# An antibody Fv against a Streptomycetaceae thioredoxin

Target thioredoxin: MMLFTSPTCQPCKRIKPLVLEAFPNTEVVDITAAGSLKKMNQHDVYAVPTLITESGVGYIGEAIVSNFLKENAR

Starting Fv: VH: QVKLVESGGGVVQPGRSLRLSCEASGFDFRLSVMHWVRQAPGKGLEWVAVIRLNESRKYYADSVKGRFTISRDNSKNTVFMQMDSLRAEDTAVYYCHRVEFFSDEDHRYWGQGTLVTVSS VL: DIQMTQSPSTLSASVGDRVTITCRASQFIVNMLAWYQQKPGKAPKLLIYKASNLFSGVPSRFSGSGSETHFTLTISSLQPDDVATYYCQESLTYPWTFGQGTKVEIK

Modelled complex:
Amino acid sequence: MMLFTSPTCQPCKRIKPLVLEAFPNTEVVDITAAGSLKKMNQHDVYAVPTLITESGVGYIGEAIVSNFLKENAR
Amino acid sequence: QVKLVESGGGVVQPGRSLRLSCEASGFDFRLSVMHWVRQAPGKGLEWVAVIRLNESRKYYADSVKGRFTISRDNSKNTVFMQMDSLRAEDTAVYYCHRVEFFSDEDHRYWGQGTLVTVSS
Amino acid sequence: DIQMTQSPSTLSASVGDRVTITCRASQFIVNMLAWYQQKPGKAPKLLIYKASNLFSGVPSRFSGSGSETHFTLTISSLQPDDVATYYCQESLTYPWTFGQGTKVEIK
Repeated sequence: MMLFTSPTCQPCKRIKPLVLEAFPNTEVVDITAAGSLKKMNQHDVYAVPTLITESGVGYIGEAIVSNFLKENAR
Repeated sequence: QVKLVESGGGVVQPGRSLRLSCEASGFDFRLSVMHWVRQAPGKGLEWVAVIRLNESRKYYADSVKGRFTISRDNSKNTVFMQMDSLRAEDTAVYYCHRVEFFSDEDHRYWGQGTLVTVSS
Repeated sequence: DIQMTQSPSTLSASVGDRVTITCRASQFIVNMLAWYQQKPGKAPKLLIYKASNLFSGVPSRFSGSGSETHFTLTISSLQPDDVATYYCQESLTYPWTFGQGTKVEIK
């Protein structure tokens, strides 16, 4: 699991602890960090928050990520 | 200050080609998703094409697929649209549209548009 | 493709009136809905994003509500500067689709 975030993203701050609670091994990627653009291009990331699953499926935005967590935390 | 300036519009005959350009400034162009949206005279807005940060990720409306090609040059802060096999129904104002989803707000900006008229 | 249907097509009201425009999506779009204002000869201008968030610099008389498939734009007290055409747009899947527009006029 990879979670793309930015420091200025309040939705990211709200969803990040929920993602890490459900999937503790999630790699958190700050889009302002060095090398982030390469990872964003590799995974076709263009918004935050974005959750990329190990199968490569992307969930974009707080509402969609939250729904994914509800469906997959059972 | 965000600026988007379209150019390359004009009057052409059906079957001919035009190339639109949109020069951008006031933001990090590499982090922008760039769209073309058109509006036929007196009509509503129609989404046409998008190019993502990953420039191999391009998507088109069915009405232009196979005829229009979107591209970008990040070194020139420019997005392009090559329009081939133009038809009368392609007559519209073409807007360059910047979308960015990396902050608390959706940053969505428009150019002032460039007119393409396709007529005999 | 997602169909976006706006109602009404034309709306005529007096200065100070409360104005409501509705937009229905043919499919579930969560909250991935924007509202734009467009004046003649000008590009569209963002008012509301993610169904209910007021974009910076937009007057507080504008508000958005709704989720899933049913959305509204409200102008709490119509002003002369609000004469324009309003569009909803979904941004869930390509192609991104617009409603047909609602023209707002002053009586």

The site centres on the target loop from Asp44 to Val48, flanked by helical Met40 and Asn41 and by loop residues Ser6, Gln10 and Ile31. Every structure and binding outcome here comes from prediction, not experiment. Numbering runs sequentially along each chain, and each candidate is made from the best design so far, the incumbent.

## The heavy-chain loops over the central site

Heavy-chain L53E + light-chain Y94V replaces a leucine lying against target Tyr46 and a tyrosine that grazes the same residue. The candidate is predicted to bind far more weakly and cannot be placed reliably. A carboxylate beside the aromatic ring may be costly, though neither substitution is isolated.

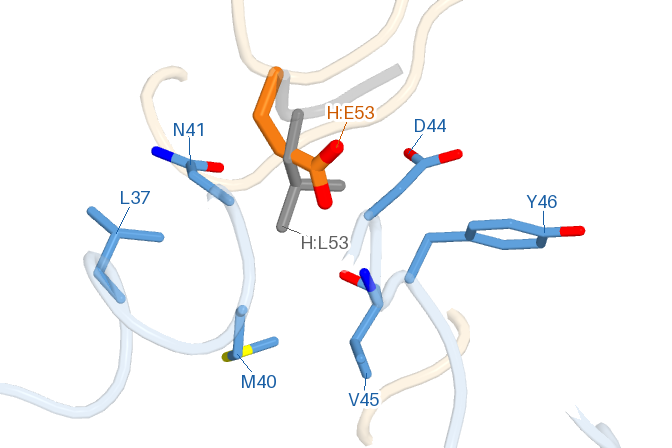
Heavy-chain L53E overlaid on the earlier pose, with the old side chain gray, the new one orange, and target residues including Met40 and Tyr46 blue. The close-ups each come from a single predicted structure, whose polar contacts are dashed; the description keeps to bonds found in a majority of the models.

Heavy-chain L31W + F102W + S103R + D104E enlarges four side chains. Leu31 touches target Met40, Ser103 brushes target Thr8, and Asp104 hydrogen-bonds to the backbone of target Gln10. Phe102 sits among target Ile31, Met40, Tyr46, Ala47 and Val48. The modelled interaction gets much weaker, with no dependable pose. Crowding is a plausible cause.

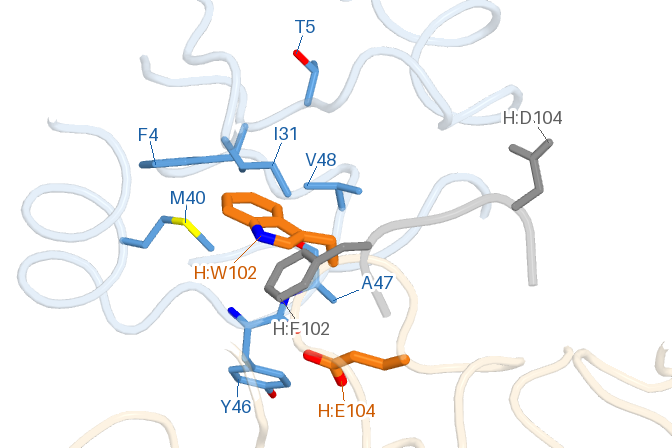
Heavy-chain F102W + D104E overlaid on the earlier pose, near target Ile31, Met40 and Tyr46.

Heavy-chain R57L + F102R changes that same phenylalanine and an arginine salt-bridged to target Asp44. The predicted effect is strongly negative, and the pose is uncertain. Leucine cannot form the salt bridge, and arginine would bring charge into a hydrophobic patch; either could be responsible.

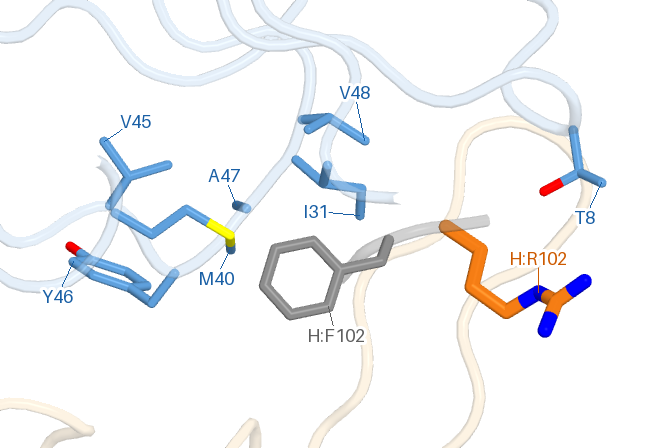
Heavy-chain F102R overlaid on the earlier pose, among target Ile31, Met40, Tyr46 and Ala47.

## CDR-L1 and CDR-H1

Light-chain N31S shortens a residue just within reach of target Ala63. Predicted binding is essentially unchanged, so the starting design stays. Serine makes no persistent contact, suggesting that the original touch adds little.

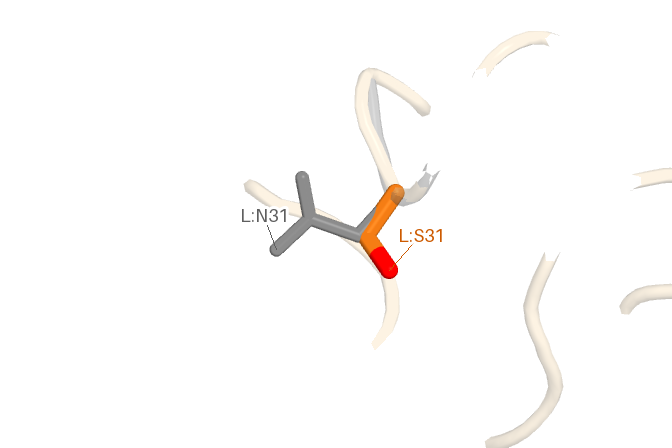
Light-chain N31S, with the old binder overlaid on the new pose and no target residue near enough to draw.

Heavy-chain V33P replaces a valine resting against target Tyr46. The modelled interaction is about as strong as before, and valine is retained. Proline still meets Tyr46, as heavy-chain Phe101 now does, but heavy-chain Asn54 loses its hydrogen bond to the backbone of target Asn41. These changes may cancel.

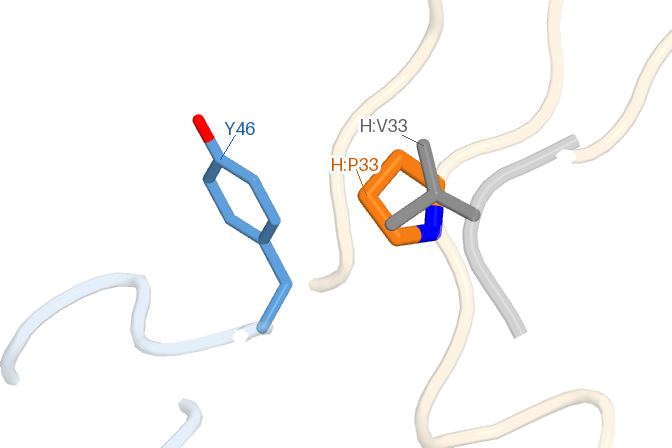
Heavy-chain V33P beside target Tyr46.

## CDR-H3 and its neighbours

Heavy-chain F102L swaps the ring in the hydrophobic patch for a smaller, branched side chain. This candidate is predicted to bind more tightly and becomes the incumbent. Leu102 keeps a backbone hydrogen bond to target Ser6 and contacts with Ile31 and Ala47, but gives up Met40, Tyr46 and Val48. Meanwhile, heavy-chain Asn54 and Phe101 settle against target Asn41 and Tyr46, respectively. Less bulk perhaps lets the surrounding loops seat better.

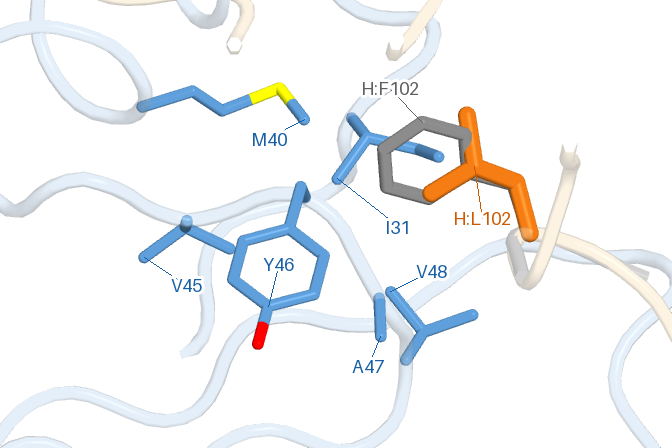
Heavy-chain F102L among target Ile31, Met40, Tyr46 and Ala47.

In heavy-chain F101L + light-chain M32N, the outgoing phenylalanine touches target Tyr46 and Ala47 and shares a main-chain hydrogen bond with Val48; the methionine has no regular partner. The modelled interaction gets stronger, and both substitutions carry forward. Leu101 preserves those contacts and light-chain Asn32 grazes target Ile64, while heavy-chain Asn54 loses its packing against target Asn41. The ring seems dispensable, but either substitution could supply the gain.

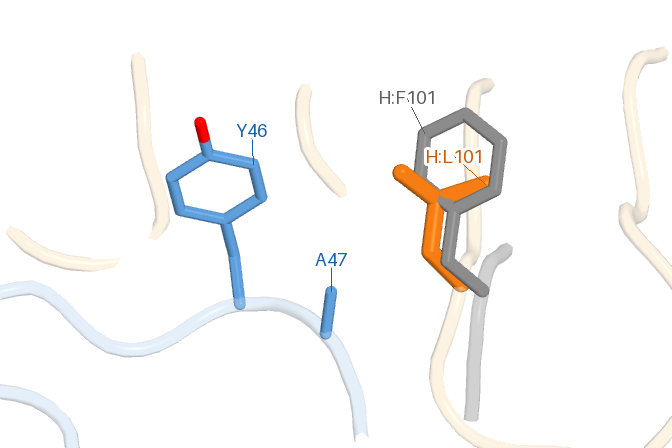
Heavy-chain F101L beside target Tyr46 and Ala47.

Heavy-chain R30L replaces an arginine that lies against target Leu37 in the incumbent. The candidate is expected to be a much weaker binder, and no trustworthy pose emerges. The contacts do not explain this, since two leucines should be chemically compatible.

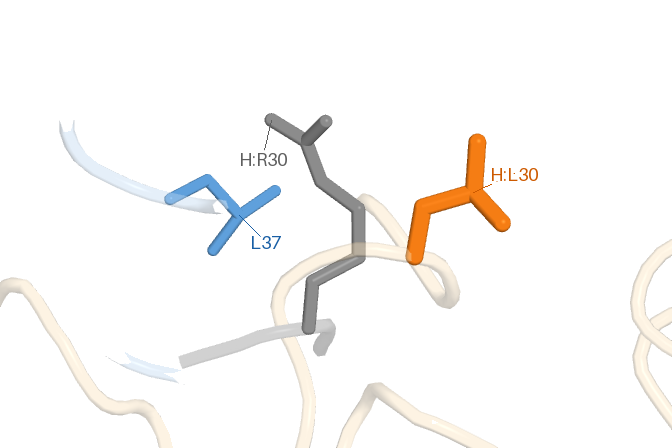
Heavy-chain R30L beside target Leu37.

Heavy-chain V33I + L101K + light-chain Y94D alters the surroundings of target Tyr46, which the valine and leucine press against and the tyrosine skims. The predicted effect is strongly negative. Heavy-chain Ile33 still reaches the ring; Lys101 loses it while holding target Ala47 and Val48. Heavy-chain Leu102 leaves target Met40 and Tyr46, which it touches in the incumbent, and heavy-chain Asn54 loses its hydrogen bond. New contacts with target Met40 and Ser6 do not compensate. The added charges may disrupt the nonpolar enclosure around the ring.

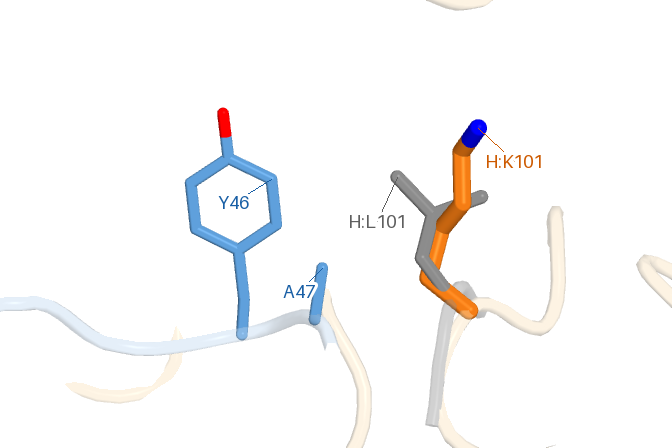
Heavy-chain L101K beside target Tyr46 and Ala47.

Light-chain W96Y changes a tryptophan with no sustained target contact. The candidate is predicted to bind more weakly and is set aside. Tyrosine makes no lasting contact either, so the cause may be indirect, perhaps in how the two variable domains meet.

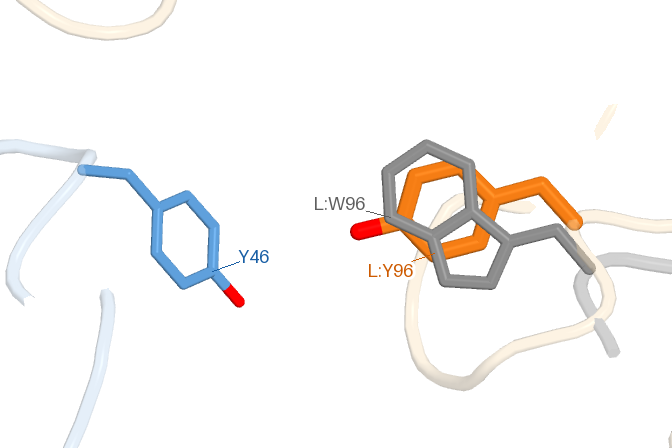
Light-chain W96Y with target Tyr46.

Heavy-chain N54P + L102F removes the asparagine bonded to target Asn41 and restores phenylalanine where leucine touches target Ile31, Met40, Tyr46 and Ala47. The modelled interaction gets weaker. Pro54 rests against Asn41 but cannot donate a hydrogen bond. Phe102 adds contacts with target Ser6 and Val48, yet heavy-chain Leu101 loses target Tyr46. This fits the idea that a ring at 102 hinders its neighbour, although proline may share the blame.

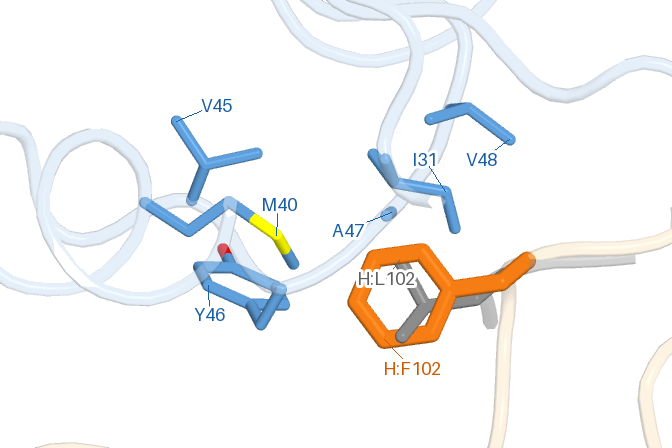
Heavy-chain L102F among target Ile31, Met40, Tyr46 and Val48.

## The rim of the interface

Heavy-chain D104G + D106E + light-chain W96Y revisits the tryptophan alongside two aspartates. Of these, only Asp104 consistently engages the target, at Gln10. The predicted effect is positive, and all three enter the incumbent. Heavy-chain Gly104 lightly touches target Cys9, Pro11 and Val48, and heavy-chain Ser103 gains a backbone hydrogen bond to target Thr8. Heavy-chain Glu106 stays clear, while light-chain Tyr96 brushes target Tyr46. Glycine may let the loop settle differently. Since W96Y alone was unfavourable, the gain probably depends on one or both heavy-chain substitutions.

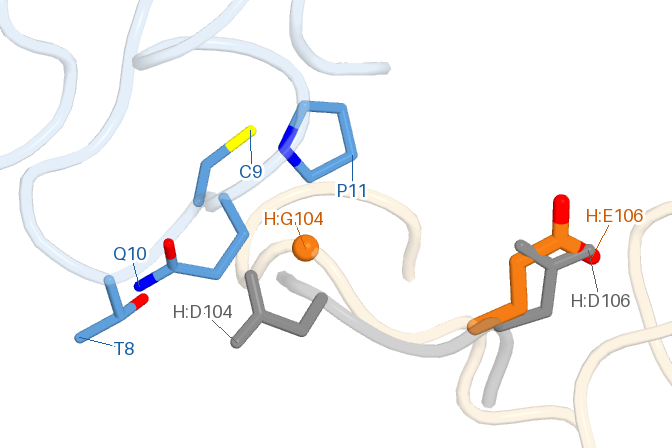
Heavy-chain D104G + D106E near target Thr8, Cys9, Gln10 and Pro11.

Light-chain F55Y + Y94E changes two aromatic residues, neither now in regular contact with the target. The candidate is expected to be a stronger binder and takes over as incumbent. The new side chains also lack stable target partners, so direct contacts offer no explanation.

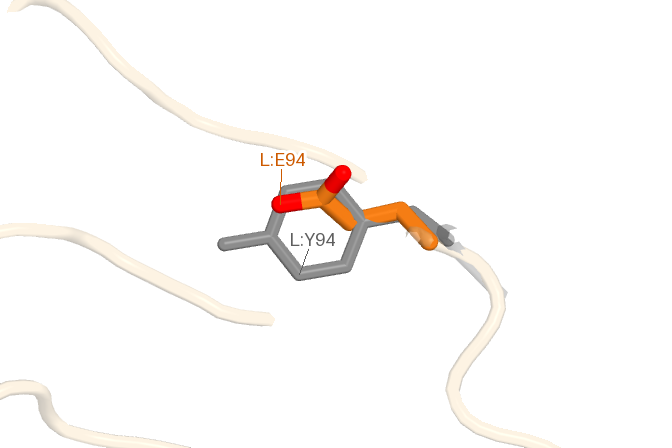
Light-chain Y94E, with no target residue near enough to draw.

In heavy-chain R30E + E55G + E100F + light-chain S91T, only the outgoing arginine has a consistent partner, target Leu37. The modelled interaction gets stronger, and all four are kept. Glu30 just grazes Leu37, and the other three remain unengaged. Light-chain Val30 gains packing against target Ile64. Heavy-chain Asn54 trades its hydrogen bond for packing against target Asn41, and heavy-chain Arg52 loses its hydrogen bond to target Tyr46. The Fv may have shifted, but no single substitution can take credit. Given R30L, position 30 may need polarity more than positive charge.

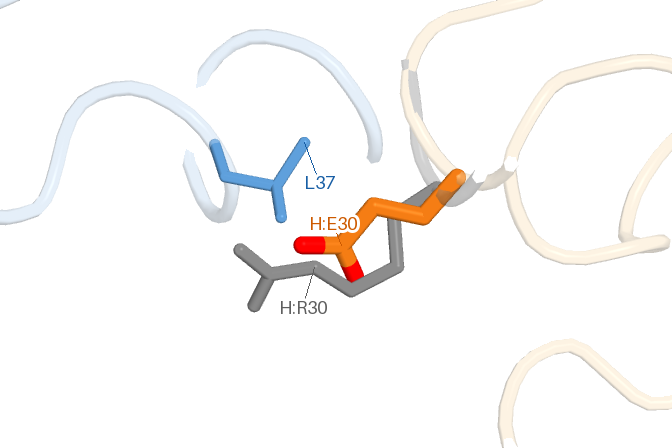
Heavy-chain R30E beside target Leu37.

## Around target Asp44 and Tyr46

Heavy-chain V33R + R57L + S103G changes the valine against target Tyr46, an arginine paired with target Asp44, and a serine skimming target Ser6, Thr8, Cys9 and Val48. The candidate is predicted to bind far more weakly, with no reliable placement. Both candidates carrying R57L fare badly, which suggests the salt bridge matters, though a long, charged residue at 33 could also be at fault.

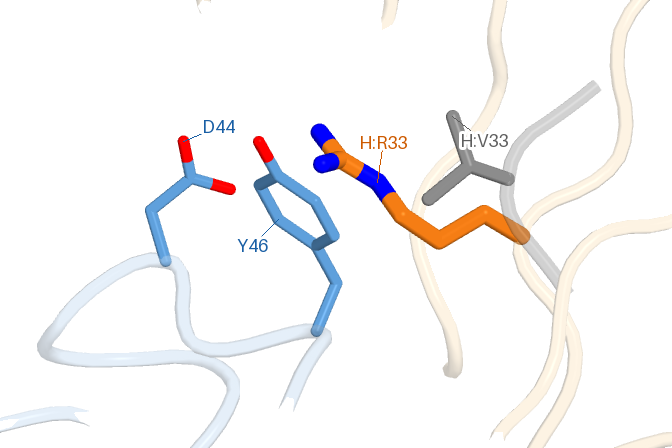
Heavy-chain V33R overlaid on the earlier pose, near target Asp44 and Tyr46.

Heavy-chain L53V + L101F + S103V replaces that serine and two leucines touching target Tyr46. The predicted effect is strongly negative, and the pose is unresolved. Phe101 was accommodated earlier, so suspicion falls on the valines or on the combination: Val53 may fall short of the ring, and Val103 may constrain the loop.

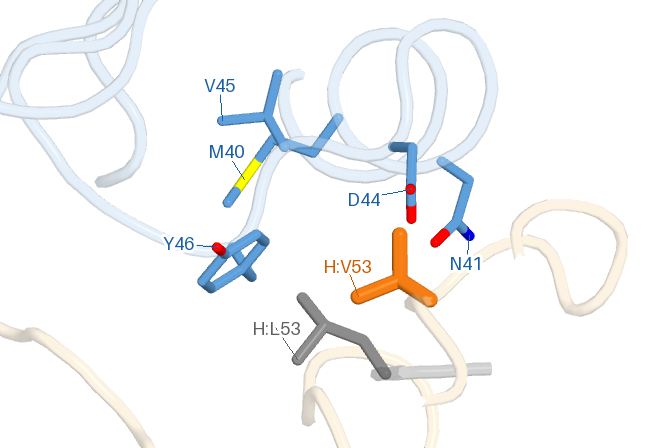
Heavy-chain L53V overlaid on the earlier pose, near target Met40, Asn41 and Tyr46.

## The whole interface

The best design carries heavy-chain R30E + E55G + E100F + F101L + F102L + D104G + D106E and light-chain M32N + F55Y + S91T + Y94E + W96Y. It is predicted to bind far more tightly than the start, and its interface is modelled with confidence.

Final Fv: VH: QVKLVESGGGVVQPGRSLRLSCEASGFDFELSVMHWVRQAPGKGLEWVAVIRLNGSRKYYADSVKGRFTISRDNSKNTVFMQMDSLRAEDTAVYYCHRVFLLSGEEHRYWGQGTLVTVSS VL: DIQMTQSPSTLSASVGDRVTITCRASQFIVNNLAWYQQKPGKAPKLLIYKASNLYSGVPSRFSGSGSETHFTLTISSLQPDDVATYYCQETLTEPYTFGQGTKVEIK

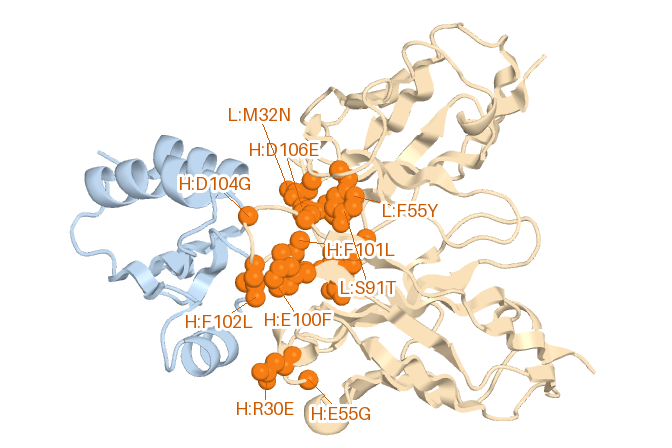
The final complex, with the target pale blue, the binder pale orange, and side chains that differ from the start as orange spheres.

The predictions favour a nonpolar enclosure for target Tyr46, built from heavy-chain Val33, Leu53, Leu101 and Leu102. Position 102 also covers target Ile31, Met40 and Ala47, and there leucine outperforms phenylalanine in a direct comparison. The backbone of heavy-chain Leu101 pairs with target Val48, while heavy-chain Arg52 and Arg57 supply positive charge for target Asp44. At the edges, heavy-chain Asn54 meets target Asn41, and the small, nonpolar light-chain Val30 lies against target Ala63 and Ile64.

They also favour a polar residue at heavy-chain 30 and, less certainly, glycine at heavy-chain 104. They argue against new charges in the enclosure, extra bulk at heavy-chain 102 to 104, and loss of an Asp44 salt bridge, though these warnings rest mostly on combined substitutions.